# Designing an antibody Fv against a YHS domain-containing protein

The target is a YHS domain-containing protein from the PVC group.

Target sequence: MKKRLLIGMMMIAATAVFAEPQTTCPVMKGNKVNPKLYVDADGYRIYVCCGGCKKTIKADPKKYIEQMKAEGVELEKAPETKGDNTSAEKE

Starting Fv, with its heavy chain (HC) and light chain (LC) each numbered sequentially: VH: DVKLQESGGGLVQPGGSLKLSCAASGFTFSSYPMSWVRQTPEKRLEWVAYINHGGTVTYYPDTVKGRFTISRDNAKNTLYLQMNSLKEDTAMYYCAREILTPQGLYVMDVWGAGTTVTVSS VL: DIQMTQSPSSLSASLGGKVTITCKASQDLMRLLAWYQHKPGKGPRLLIHYASTLQPGIPSRFSGSGSGRDYSFSISNLEPEDIATYYCLQYFNDDTFGGGTKLEIK

Every structure and binding effect here is a computer prediction rather than a measurement.

Candidate 1. Let's talk about LC L32->K. It is predicted to hurt binding badly compared with the starting design, our template (the best design so far). LC L32, in CDR-L1, rests against target M28, and with lysine there the Fv has no reliable modelled position on the target. A charge is probably a poor replacement for a nonpolar contact with methionine, and the leucine stays.

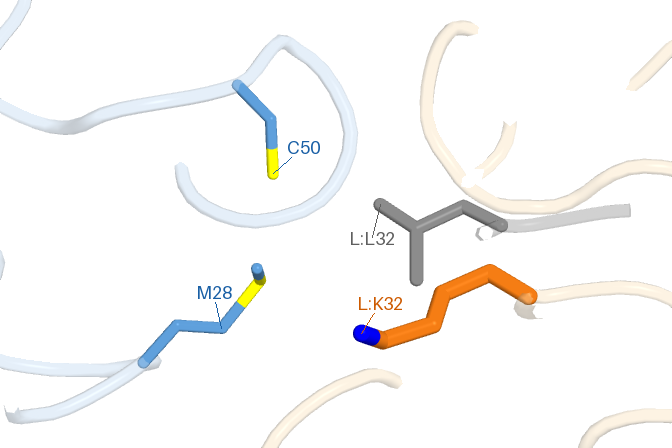
LC L32->K near target M28 and C50, with the old side chain in gray, the new one in orange and target residues in blue. These views use one predicted model apiece and draw its polar contacts as dashes; the text follows the consensus of the predictions, so the two can differ.

Candidate 2. Under HC G104->E, the predicted affinity moves downward. This CDR-H3 glycine hydrogen-bonds through its backbone to target T56. The glutamate complex is too uncertain to read contacts from, but the loop may need glycine's flexibility or its lack of bulk.

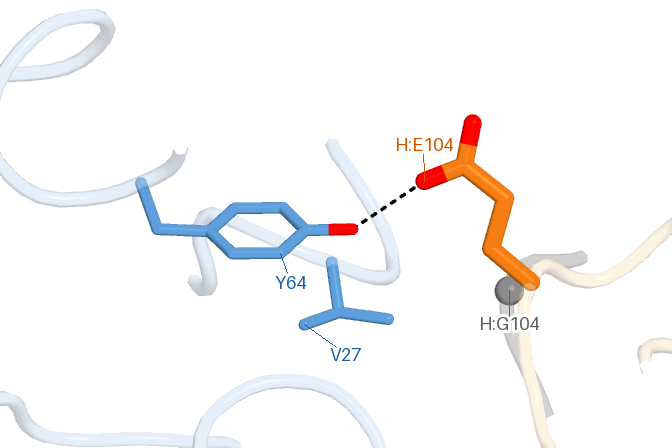
HC G104->E, shown with target V27 and Y64.

Candidate 3. For the HC G104->I variant, the computed affinity declines. Again there is no trustworthy bound structure, so the fate of the bond to target T56 is unknown. A charged and a nonpolar replacement both lose to glycine, which suggests that the trouble goes beyond charge.

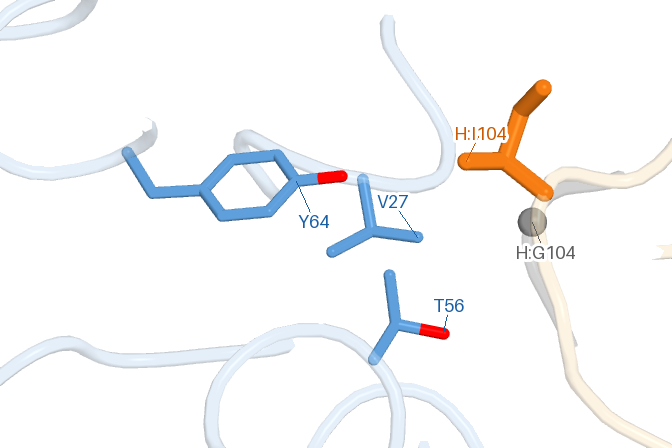
HC G104->I, shown with target V27, T56 and Y64.

Candidate 4. The HC Y59->W variant, set against the template, is a weaker predicted binder. In CDR-H2, HC Y59 lies against target K55 and K58 and hydrogen-bonds to the latter. Tryptophan is bulkier and lacks the hydroxyl. Either difference could matter, but the modelled complex is too uncertain to say.

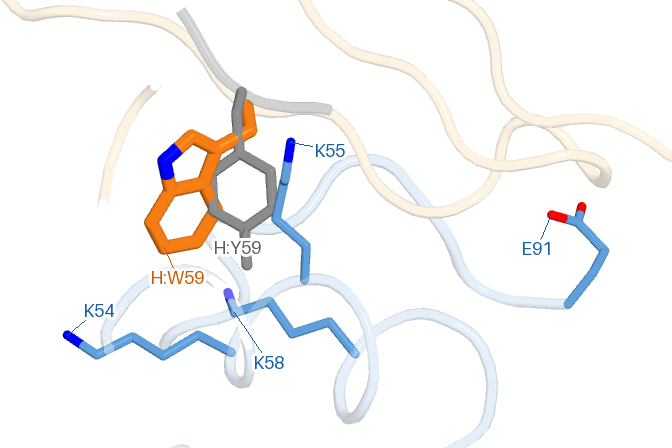
HC Y59->W with target K54, K55, K58 and E91.

Candidate 5. Once LC L32->F is made, binding is expected to decrease relative to the template. The leucine's contact with target M28 gives way to a complex with no dependable arrangement. Phenylalanine is also nonpolar, so shape appears to count here along with hydrophobicity. The starting design remains the template.

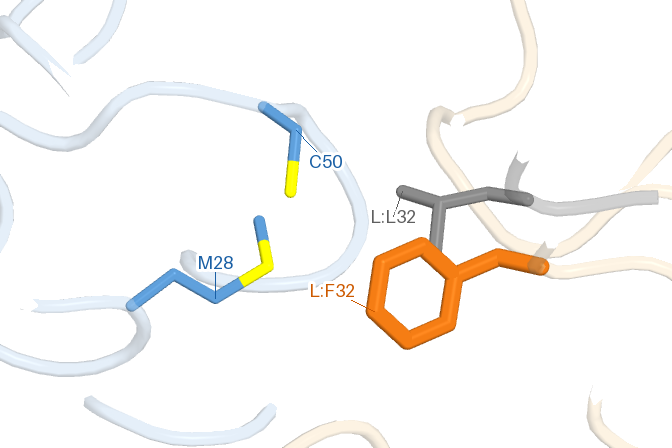
LC L32->F beside target M28 and C50.

Candidate 6. Versus the template, the HC N52->L variant is predicted to be the stronger binder. The CDR-H2 asparagine only grazes target K58 and A59, whereas leucine settles against both. A nonpolar side chain plausibly suits alanine's methyl group and the hydrocarbon stretch of lysine. Elsewhere, LC M30 gains a contact with target C49, and HC V57 loses its contact with target K58. This candidate becomes the template.

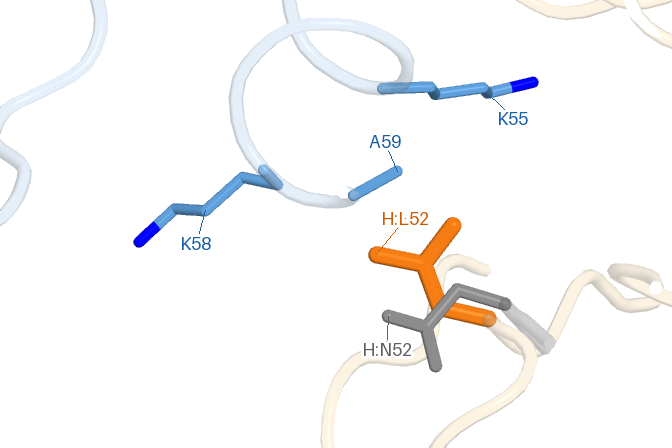
HC N52->L beside target K55, K58 and A59.

Candidate 7. Let's talk about HC L52->V. It hurts predicted binding. Valine still meets target A59 but gives up K58, and the contact between LC M30 and target C49 disappears too. Being one carbon shorter, valine probably cannot span the patch that leucine covers. The template keeps HC L52.

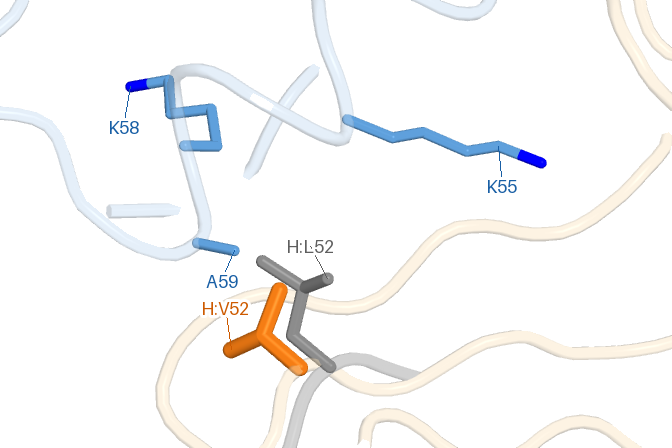
HC L52->V beside target K55, K58 and A59.

Candidate 8. Under HC L105->A, the modelled affinity drops steeply. This CDR-H3 leucine nestles among target M28, C50, G52 and C53, and the alanine version cannot be placed on the target with any certainty. Sulfur-containing side chains and a glycine offer a largely nonpolar surface, which a lone methyl group is unlikely to cover. The leucine looks like an anchor, and it stays.

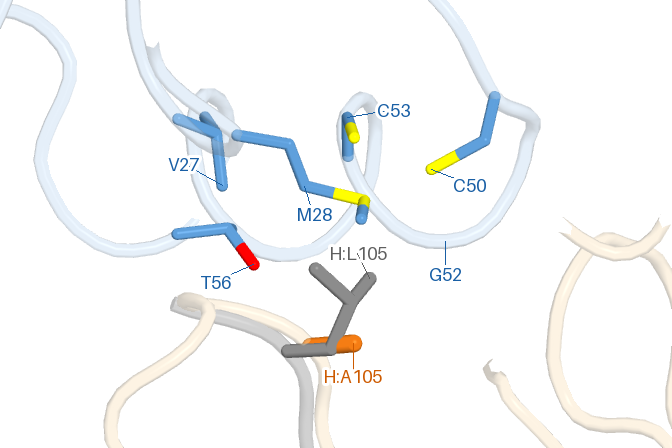
HC L105->A among target V27, M28, C50, G52, C53 and T56.

Candidate 9. For HC G104->I, now on the template carrying HC L52, the predicted affinity declines sharply. This time the contacts can be read: isoleucine keeps the backbone hydrogen bond to target T56 and adds packing against that residue. Those contacts do not explain the loss. Strain in a loop shaped around glycine is one possibility, and it would fit both earlier results at this position.

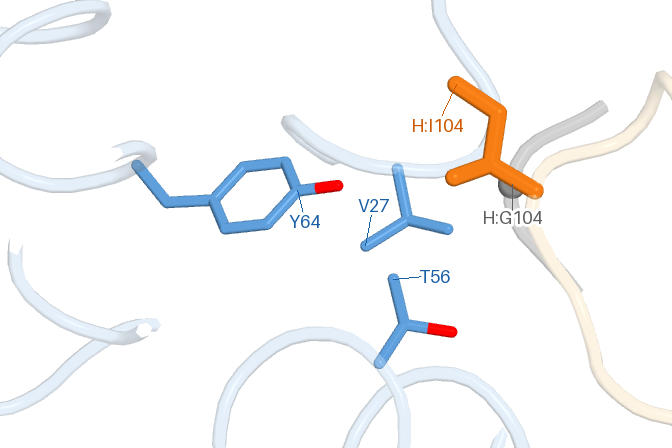
HC G104->I with target V27, T56 and Y64 nearby.

Candidate 10. The LC L32->Y variant, set against the template, is computed to be a weaker binder. Tyrosine meets target M28 as leucine does, but the surroundings shift. New contacts join HC V57 to target K58, HC Y106 to target T56 and LC F92 to target M28. Meanwhile LC M30 lets go of target C49, and LC F92 loses its backbone hydrogen bond with target G51. The ring may nudge the light chain out of its preferred position, which would also fit the phenylalanine result. LC L32 is retained.

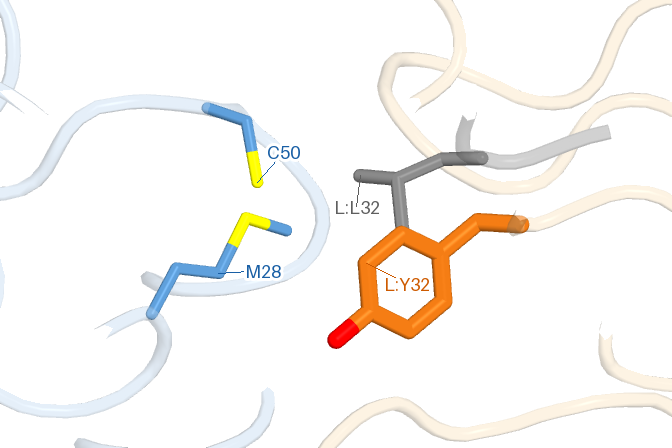
LC L32->Y beside target M28 and C50.

Candidate 11. With LC F92->W in place, binding is expected to increase relative to the template. The CDR-L3 phenylalanine lies against target C50, while its backbone hydrogen-bonds to the backbones of target G51 and G52. Tryptophan preserves all of this and also reaches target L37. The larger ring system probably helps by covering more nonpolar surface without disturbing the backbone pairing. The template now carries HC L52 and LC W92.

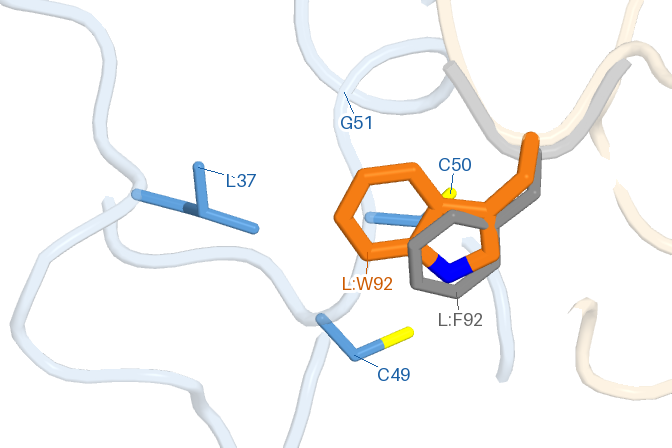
LC F92->W with target L37, C49, C50 and G51.

Candidate 12. Versus the template, the HC Y59->Q variant is the stronger binder in the prediction. By this stage the tyrosine touches only target K55, and glutamine makes no lasting contact with the target at all. The gains appear around target K55, which now lies against HC L52 and HC Y106 and forms a salt bridge with HC E98 in CDR-H3. Removing the ring may free the lysine to find better partners for both its hydrocarbon stem and its charged tip, a reading consistent with the loss for bulky tryptophan. HC Q59 joins the template.

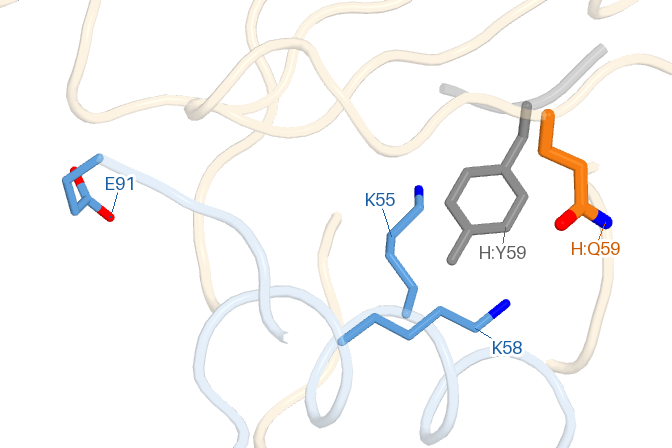
HC Y59->Q with target K55, K58 and E91.

Candidate 13. Let's talk about LC W92->F. This reversal is predicted to hurt binding. Phenylalanine holds on to target C50 and the backbone bonds with G51 and G52, but it no longer reaches L37. Tryptophan thus comes out ahead with either tyrosine or glutamine at HC position 59, strengthening the case that its extra reach matters. LC W92 stays.

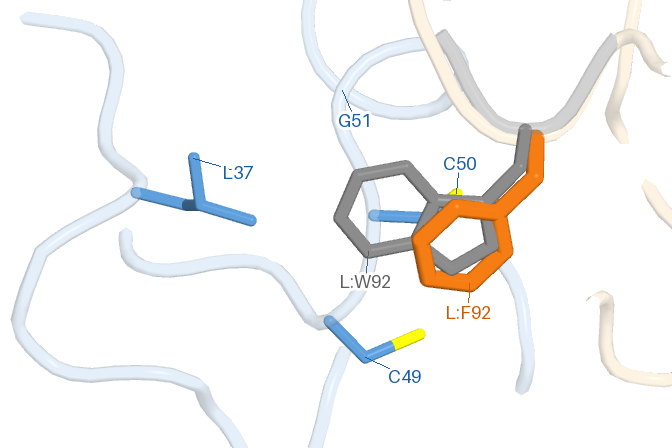
LC W92->F with target L37, C49, C50 and G51.

Candidate 14. Under HC H53->K, the computed affinity moves upward. The CDR-H2 histidine sits against target A59 and hydrogen-bonds to its backbone, while lysine only brushes that residue. The contacts therefore do not account for the gain. Longer-range attraction to acidic target residues such as E89 and E91 is conceivable, though no salt bridge to them is seen. HC K53 is carried forward.

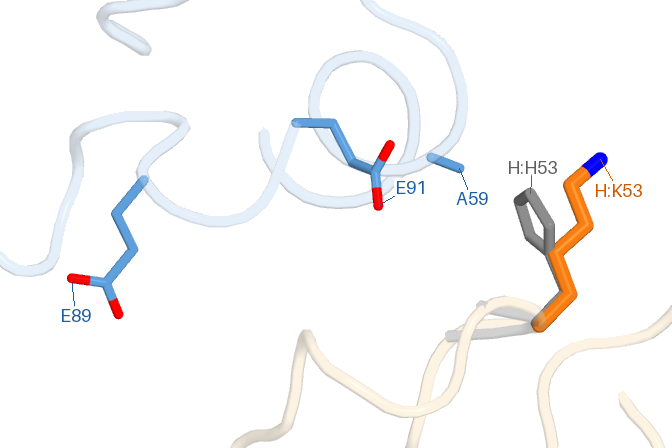
HC H53->K with target A59, E89 and E91.

Candidate 15. For the HC V57->I variant, the predicted affinity holds roughly steady. In the current template this CDR-H2 valine is back in contact with target K58, and isoleucine makes the same contact. The extra carbon seems to be tolerated without adding anything useful, so the template keeps valine.

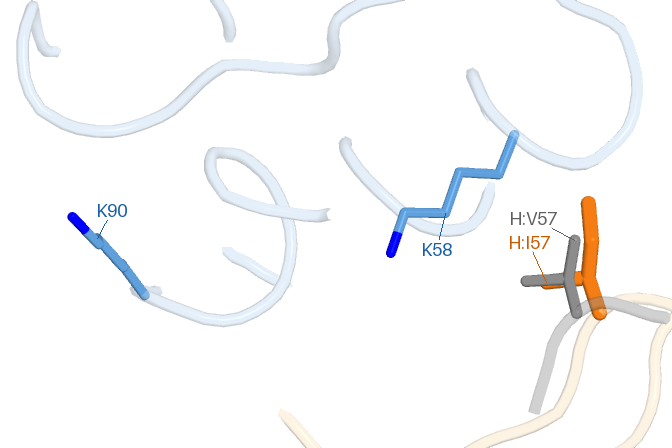
HC V57->I with target K58 and K90.

The best design overall is candidate 14, which combines HC N52->L, HC H53->K, HC Y59->Q and LC F92->W. It is predicted to bind far better than the starting Fv, and its interface is modelled with confidence.

Final sequence: VH: DVKLQESGGGLVQPGGSLKLSCAASGFTFSSYPMSWVRQTPEKRLEWVAYILKGGTVTQYPDTVKGRFTISRDNAKNTLYLQMNSLKEDTAMYYCAREILTPQGLYVMDVWGAGTTVTVSS VL: DIQMTQSPSSLSASLGGKVTITCKASQDLMRLLAWYQHKPGKGPRLLIHYASTLQPGIPSRFSGSGSGRDYSFSISNLEPEDIATYYCLQYWNDDTFGGGTKLEIK

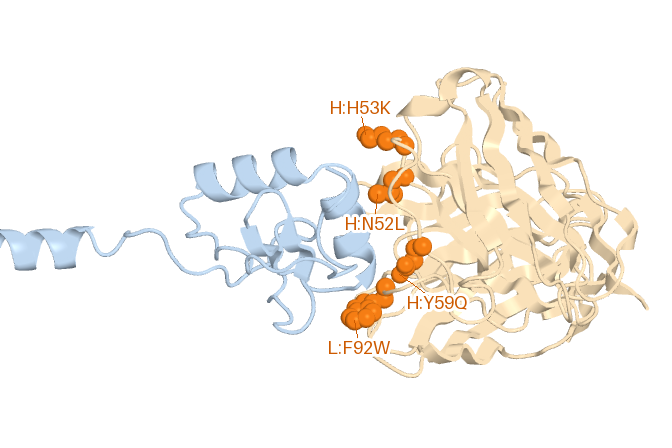
The whole final complex, with the target in pale blue, the binder in pale orange and the side chains that differ from the start as orange spheres.

So what does this target want from a binder? Around target M28, L37 and C49 to C53, the predictions favor nonpolar side chains of well-matched size. HC L105 covers target M28, G52 and C53 in the final design, LC L32 meets target M28 and C50, and LC M30 meets target M28 and C49. LC position 92 does better with tryptophan than with phenylalanine, reaching target L37 while pairing its backbone with target G51 and G52.

Along the helical stretch from target K55 to A59, the predictions favor leucine at HC position 52 and glycine at HC position 104, whose backbone bonds to target T56. Target K55 is surrounded by HC Y50, L52 and Y106, with acidic HC E98 answering its charge. Glutamine is preferred to an aromatic ring at HC position 59 and lysine to histidine at HC position 53, although neither makes much direct contact. Valine and isoleucine serve about equally at HC position 57.

The changes to avoid, on these predictions, are shortening HC L105 or HC L52, giving HC position 104 a sizeable side chain, placing lysine or an aromatic ring at LC position 32, and enlarging the ring at HC position 59.